Designing a nanobody against an Asgard glutaredoxin

The target is a glutaredoxin from the Asgard group, possibly one domain of a longer protein. Glutaredoxins are small proteins known for thiol redox chemistry.

Target sequence: MHEDIVNFLEENGKASGHTIKVYALSTCGFCKRALQFLRDNTITFKFVYVDLLHPEIKDKVKNDLVKKYRERLAFPFIVLDEDKENQRVIVGFLQDEFEEILKKV

Starting nanobody, 115 residues: QVQLQESGGGLVQPGGSLRLSCAASGSTSDIFGTGWYRQPPGKQREWVATIYSGGSTNYADSVKGRFAISRDNAKNTVYLQMNDLKPEDTAVYYCNAMLADDVSWGQGTQVTVSS

Predicted structure:
Amino acid sequence: MHEDIVNFLEENGKASGHTIKVYALSTCGFCKRALQFLRDNTITFKFVYVDLLHPEIKDKVKNDLVKKYRERLAFPFIVLDEDKENQRVIVGFLQDEFEEILKKV
Amino acid sequence: QVQLQESGGGLVQPGGSLRLSCAASGSTSDIFGTGWYRQPPGKQREWVATIYSGGSTNYADSVKGRFAISRDNAKNTVYLQMNDLKPEDTAVYYCNAMLADDVSWGQGTQVTVSS
Repeated sequence: MHEDIVNFLEENGKASGHTIKVYALSTCGFCKRALQFLRDNTITFKFVYVDLLHPEIKDKVKNDLVKKYRERLAFPFIVLDEDKENQRVIVGFLQDEFEEILKKV
Repeated sequence: QVQLQESGGGLVQPGGSLRLSCAASGSTSDIFGTGWYRQPPGKQREWVATIYSGGSTNYADSVKGRFAISRDNAKNTVYLQMNDLKPEDTAVYYCNAMLADDVSWGQGTQVTVSS
């Protein structure tokens, strides 16, 4: 979702068995910790800083996330295995939950 | 600005059930997620389950199929229904509430599963 209007930054690492898409804010402490965890474990993921998008694109992204996932928008908003049977949403960051869901890759 | 109180712990035999409650007070409209964690004797705290404000849930593999997390918005209370309890489920159970810049924790409730 949104690859046609958003340049996601991709960070390549180990295959985790999951596709990982992170919607973040550039000034958000939870977002920094989530991205740092993925980097420290060399996990492949893509991300975007939603607060740095052009205002019209930012509003569309925010609205589309709420519509598709039916969650209150809070950051980081993390989508695992988008459009697959095992699709999961993780909102916010607590390391224990994140590690368990990613099967400690 | 958010206070959490767990309740519902106790002593139960293997195969039994308990329902834990996490009652929230204060600025509860700011909560976007509530989680259950447990600390078994002599071990590190481990994540159990999370429910987000829109109703999405995640479970640790060790409890999937046996535990169910749910929320009653009218009561500002999150529940953990624990079925088919095993001795390894013995722990202090904590809830937390996620806010944009902070995490609030409860003080914990003891669950003991023993013959």

The site spans a target loop carrying E71 and R72, a strand from R88 to V91, the adjoining G92 to L94, and a helix bearing D96, E97, E100 and I101. Numbering runs sequentially along each chain, without an antibody scheme, and all substitutions are in the binder. Every structure and binding effect here is computed, not measured, and may be mistaken. Each trial is compared with the working design, the best so far, initially the starting nanobody.

Problem 1. Binder G33, in CDR1, has no steady contact with the target. Does G33A undermine the working design's predicted binding?

Solution. Yes, predicted binding weakens, and glycine stays. Alanine makes no steady contact either, while binder M98 gains contacts with target F30 and G92, and binder Y52 with target E71. These gains do not explain the decline.

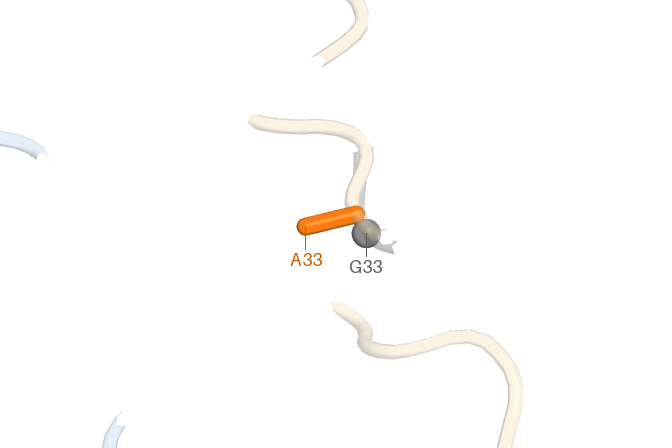
G33A, with no target residue near enough to draw; close-ups show old side chains in gray, new ones in orange and target residues in blue. The close-ups each come from a single predicted structure, whose polar contacts are dashed; the discussion ignores those that don't recur across predictions.

Problem 2. Binder F32, in CDR1, rests against target A74, V91 and G92. Binder S56, in CDR2, hydrogen-bonds to target E71 through both backbone and side chain. Are F32Y and S56R together tolerated without loss of predicted affinity?

Solution. No, predicted affinity falls sharply, and the pair is dropped. No reliable binding arrangement emerges. Both substitutions enlarge interface residues, but this trial cannot assign blame to either.

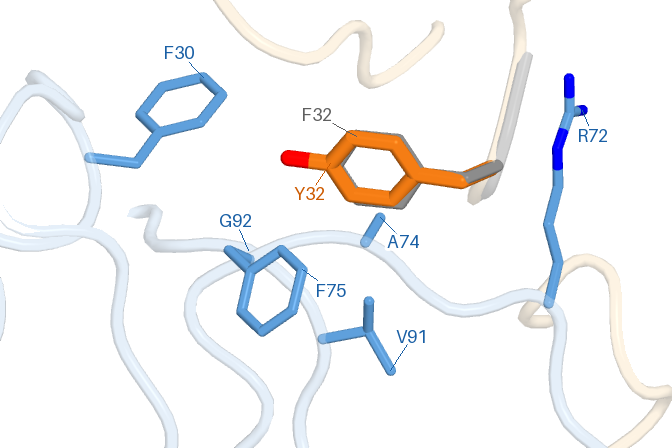
F32Y overlaid on the working design's pose, beside target F30, R72, A74, F75, V91 and G92.

Problem 3. F32L replaces the ring on target A74, V91 and G92, while L99E replaces a CDR3 leucine that grazes target F30. Up, down, or flat: predicted binding after both?

Solution. Far down, with the nanobody's placement uncertain, so neither is kept. Leucine may cover the patch less well than a flat ring, or glutamate may suit its nonpolar neighbor poorly.

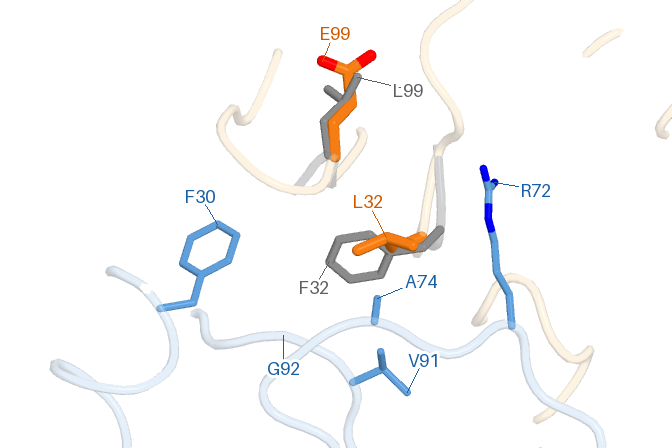
F32L and L99E overlaid on the working design's pose, with target F30, R72, A74, V91 and G92.

Problem 4. In CDR2, binder T50 hydrogen-bonds to target E97. Binder N58 hydrogen-bonds to target R88 and the V89 backbone, and touches target I101. Do T50E and N58R undermine what the working design does well?

Solution. Yes, severely in the prediction, and both are discarded. The complex cannot be modelled with confidence. Like-charge repulsion is a plausible cause, since the pair would put glutamate beside target E97 and arginine beside target R88.

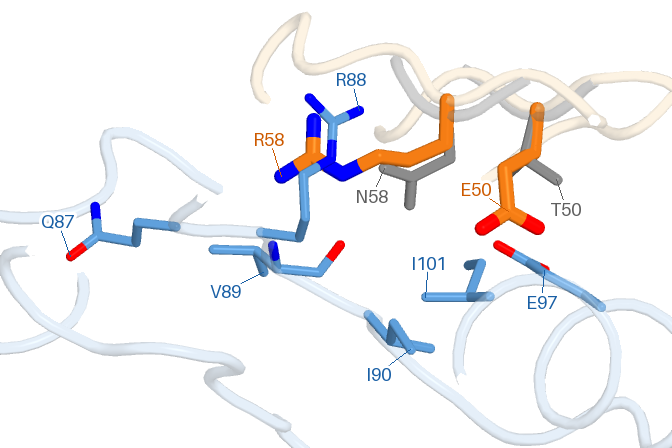
T50E and N58R overlaid on the working design's pose, among target Q87, R88, V89, I90, E97 and I101.

Problem 5. Binder S56 bonds to target E71, and binder M98, in CDR3, lies against target L94. Are S56R and M98R tolerated without loss of predicted affinity?

Solution. Yes, and predicted affinity even improves, so both enter the working design. Binder R56 keeps the backbone bond to target E71, lies along target Y69, E71 and V89, and hydrogen-bonds to the Y69 backbone. Binder R98 still touches target L94, adding a hydrogen bond to the target V91 backbone and a salt bridge with target E97. Arginine probably suits both places because its long stem can pack while its charged tip reaches oxygen atoms. The credit belongs to the pair.

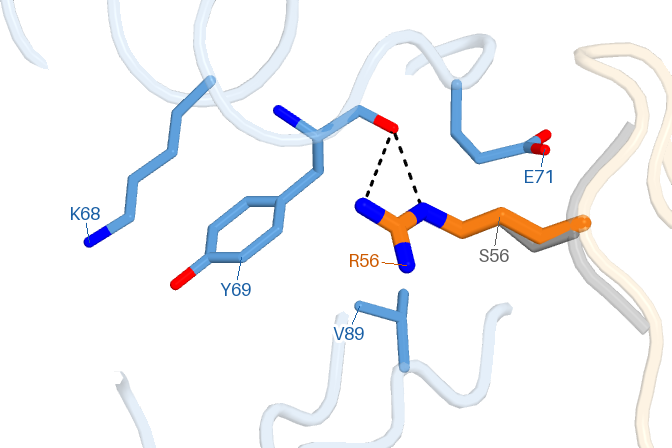
S56R with target K68, Y69, E71 and V89.

Problem 6. Binder S53, in CDR2, only brushes target E71 and R72. Up, down, or flat: predicted binding after S53A?

Solution. Up, and the substitution is carried forward. Binder A53 makes a backbone hydrogen bond to target E71 and nestles against target R72. Removing a hydroxyl with no steady partner on the target may let the two loops settle closer.

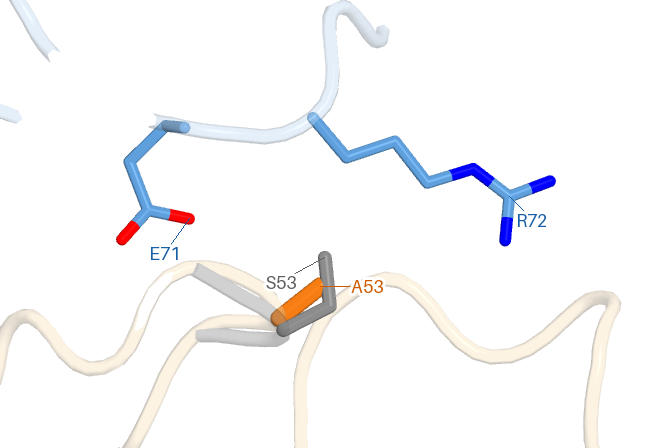
S53A beside target E71 and R72.

Problem 7. Binder F32 still covers target A74, V91 and G92. Does F32Y alone undermine predicted binding?

Solution. Yes, it is predicted to weaken binding, and phenylalanine stays. Tyrosine keeps those contacts and adds target R72, while binder Y52 gains target E71. The contacts offer no clear explanation, although the new hydroxyl finds no hydrogen bond on the target.

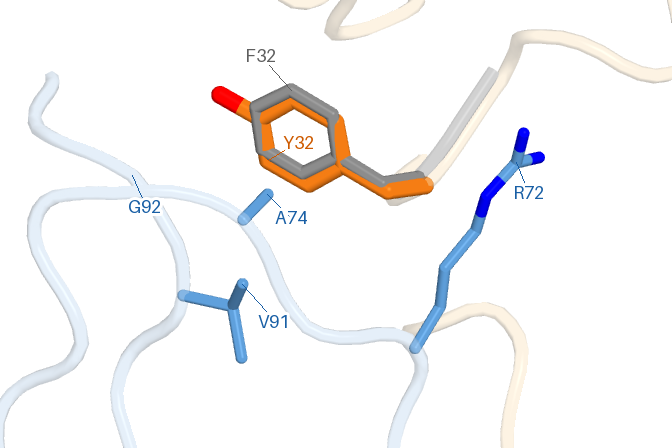
F32Y with target R72, A74, V91 and G92.

Problem 8. F32Y again alters the ring on target A74, V91 and G92. R56L and R98Q replace the arginines at target Y69 and E71 and at target V91, L94 and E97. D102Y changes a CDR3 residue that skims target F30. Are all four tolerated without loss of predicted affinity?

Solution. No, predicted affinity drops steeply, no dependable pose is found, and the set is rejected. Losing both positive charges near the target's glutamates is a likely contributor, though four simultaneous changes obscure the cause.

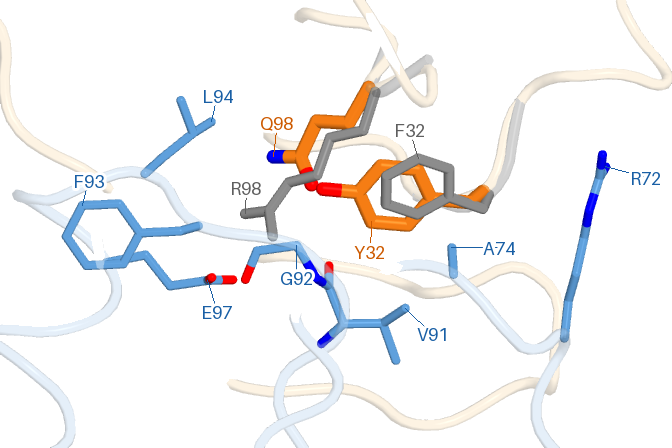
R98Q and F32Y overlaid on the working design's pose, with target R72, A74, V91, G92, F93, L94 and E97.

Problem 9. In CDR2, binder Y52 sits on target I90 and V91 and hydrogen-bonds to target E97. The backbone of binder Y59 bonds to target K104. Up, down, or flat: predicted binding after Y52W and Y59R?

Solution. Far down, and neither is retained. Binder W52 touches target E71, I90, V91 and E97, and its hydrogen bond now goes to the target V89 backbone. Binder R59 has no steady contact. Elsewhere, binder F32 reaches target R72, and binder Y37 and R45 reach target D96. The bulkier ring may shift the fit, or arginine may be unwelcome near target K104.

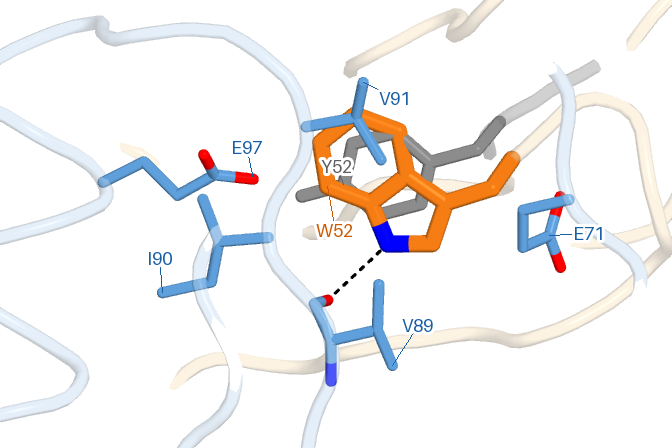
Y52W with target E71, V89, I90, V91 and E97.

Problem 10. Binder T34, in CDR1, makes no lasting target contact. Does T34S undermine predicted binding?

Solution. No, it keeps pace in the prediction, and the working design is unchanged. Serine also stays clear of the target, so the missing methyl group probably matters little.

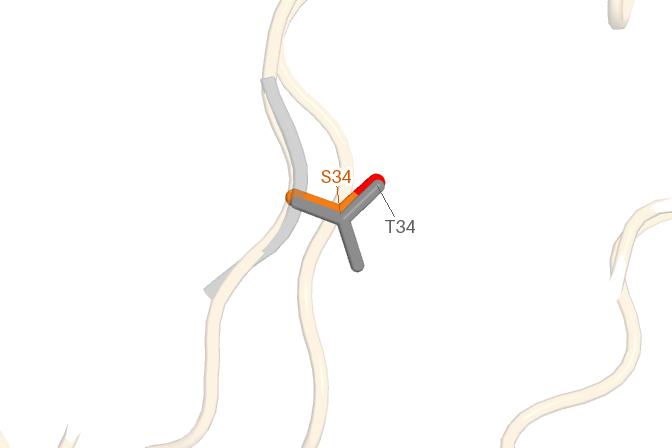
T34S, with no target residue close enough to draw.

Problem 11. Binder R98 touches target L94, bonds to the target V91 backbone and pairs with target E97. Is R98H tolerated without loss of predicted affinity?

Solution. No, the predicted loss is large, and arginine stays. Histidine keeps only the target L94 contact. Binder A53, N58 and V103 also lose packing, and new contacts from binder D30, F32 and Y37 do not compensate. Shorter and mostly neutral, histidine probably cannot replace arginine's reach and charge. This single substitution supports an important role for binder R98.

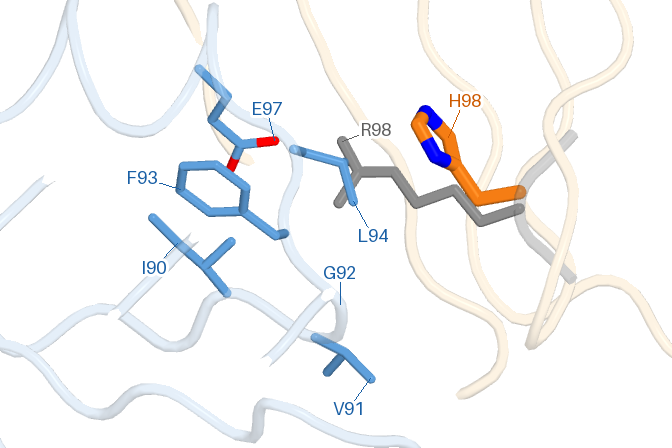
R98H with target I90, V91, G92, F93, L94 and E97.

Problem 12. Binder G33 still lacks a steady contact, but the design has changed since trial 1. Up, down, or flat: predicted binding after G33A?

Solution. Roughly flat, so glycine remains. Alanine now just reaches target V91, and binder F32 gains target R72. The methyl group brings no predicted benefit in either trial, and its cost seems to depend on the surrounding sequence.

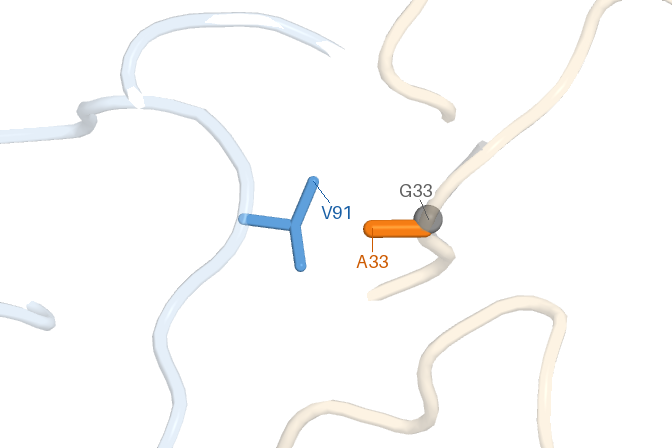
G33A near target V91.

Problem 13. Binder Y52 covers target I90 and V91 and bonds to target E97. Does Y52D undermine predicted binding?

Solution. Yes, the predicted damage is large, with no trustworthy pose, and tyrosine stays. Aspartate removes the ring from a nonpolar patch and brings negative charge near target E71 and E97. Both effects probably hurt.

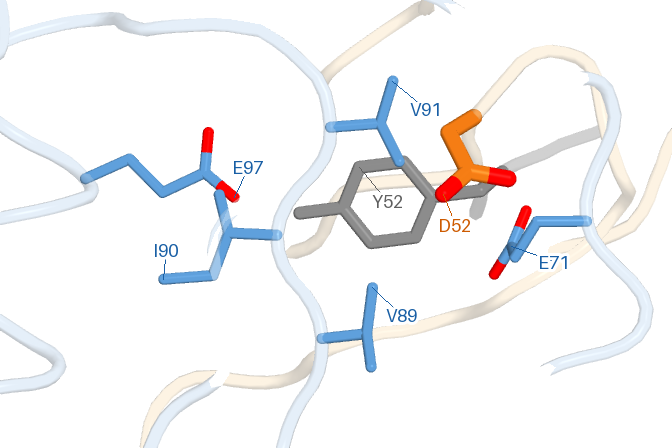
Y52D overlaid on the working design's pose, among target E71, V89, I90, V91 and E97.

Problem 14. F32Y changes the ring on target A74, V91 and G92, and Y52F the ring at target I90, V91 and E97. T34S changes a residue without steady contact, and L99I one that lightly touches target F30. Are the four tolerated without loss of predicted affinity?

Solution. Yes, predicted affinity rises, and all four join the working design. Binder Y32 adds target R72, while binder F52 keeps target I90 and V91 but gives up the E97 bond. Binder S34 and I99 make no steady contact. Salt bridges form from binder D30 to target R72 and from binder R56 to target E71, and the binder D61 backbone bonds to target E100. Binder A53 loses its packing on target R72, and binder N58 its bond to target V89.

The hydroxyl at binder position 52 thus appears dispensable. No single substitution earns the credit, especially as F32Y alone was unfavorable and T34S alone neutral.

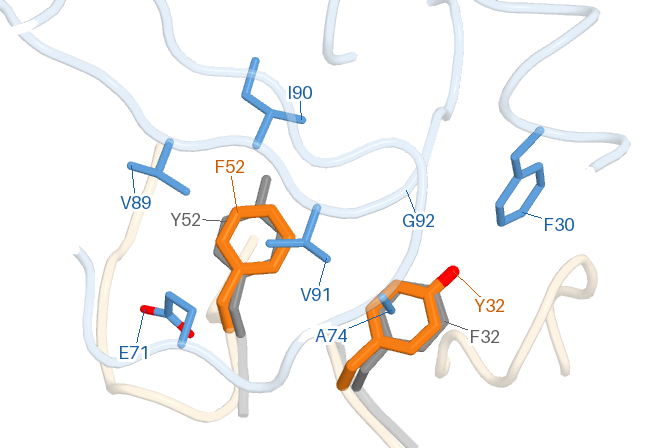
F32Y and Y52F with target F30, E71, A74, V89, I90, V91 and G92.

Problem 15. Binder T50 leans on target E97 and hydrogen-bonds to it. Up, down, or flat: predicted binding after T50V?

Solution. About flat, and threonine stays. Valine, similar in shape, keeps the packing but loses the bond. Binder W47 now hydrogen-bonds to target E97, which may make up the difference.

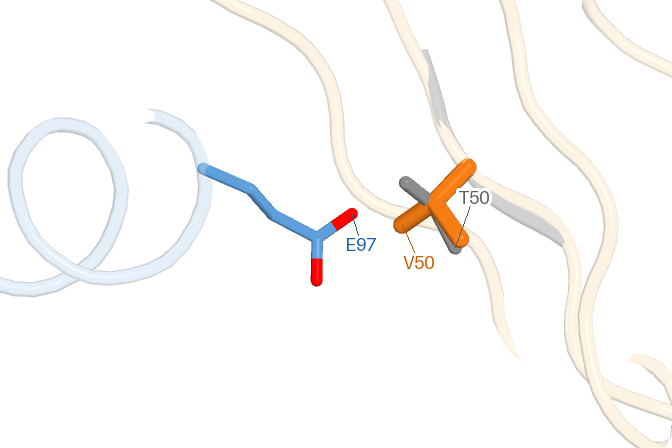
T50V beside target E97.

Problem 16. Binder F52 rests on target I90 and V91, and binder D102 makes glancing contact with target F30. Do F52R and D102G undermine predicted binding?

Solution. Yes, predicted binding falls greatly, the pose becomes uncertain, and both are dropped. As with Y52D, losing the ring over a nonpolar patch is a likely cause, though glycine could also loosen CDR3.

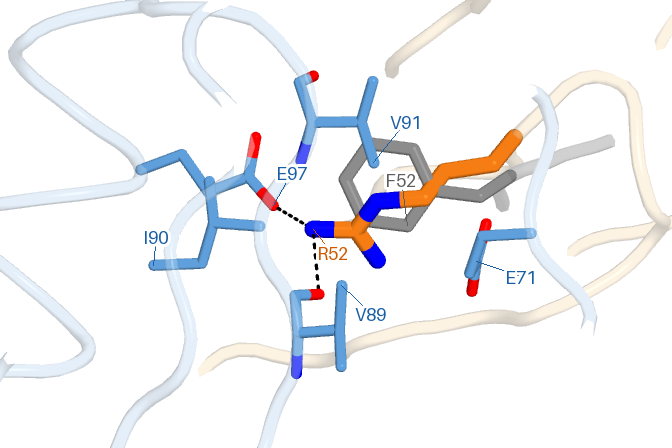
F52R overlaid on the working design's pose, with target E71, V89, I90, V91 and E97.

The best design overall comes from trial 14 and carries F32Y, T34S, Y52F, S53A, S56R, M98R and L99I. It is predicted to bind far better than the start, with a confidently modelled interface.

Final sequence: QVQLQESGGGLVQPGGSLRLSCAASGSTSDIYGSGWYRQPPGKQREWVATIFAGGRTNYADSVKGRFAISRDNAKNTVYLQMNDLKPEDTAVYYCNARIADDVSWGQGTQVTVSS

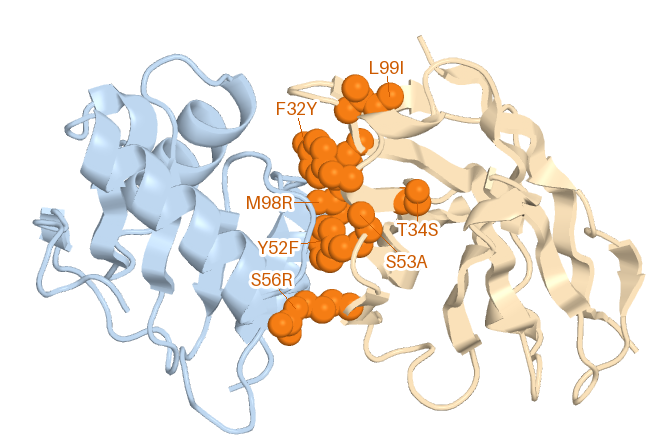
The whole final complex, with the target pale blue, the binder pale orange and side chains that differ from the start as orange spheres.

Against this target, the predictions favor aromatic rings over the nonpolar center: phenylalanine or tyrosine at binder 52 on target I90 and V91, and at binder 32 on target A74, V91 and G92, with the better ring depending on context. They favor arginine at binder 98, reaching target V91, L94 and E97, and, with less direct evidence, at binder 56 beside target Y69 and E71. Alanine suits binder 53 against the target loop, and threonine or valine suits binder 50. Binder W47 and N58 complete the modelled interface at the target helix and R88.

The predictions argue against charged residues at binder 52, histidine at binder 98, and the pairing of glutamate beside target E97 with arginine beside target R88. Tryptophan at binder 52 and leucine at binder 32 are also doubtful, though each was tried only alongside another substitution.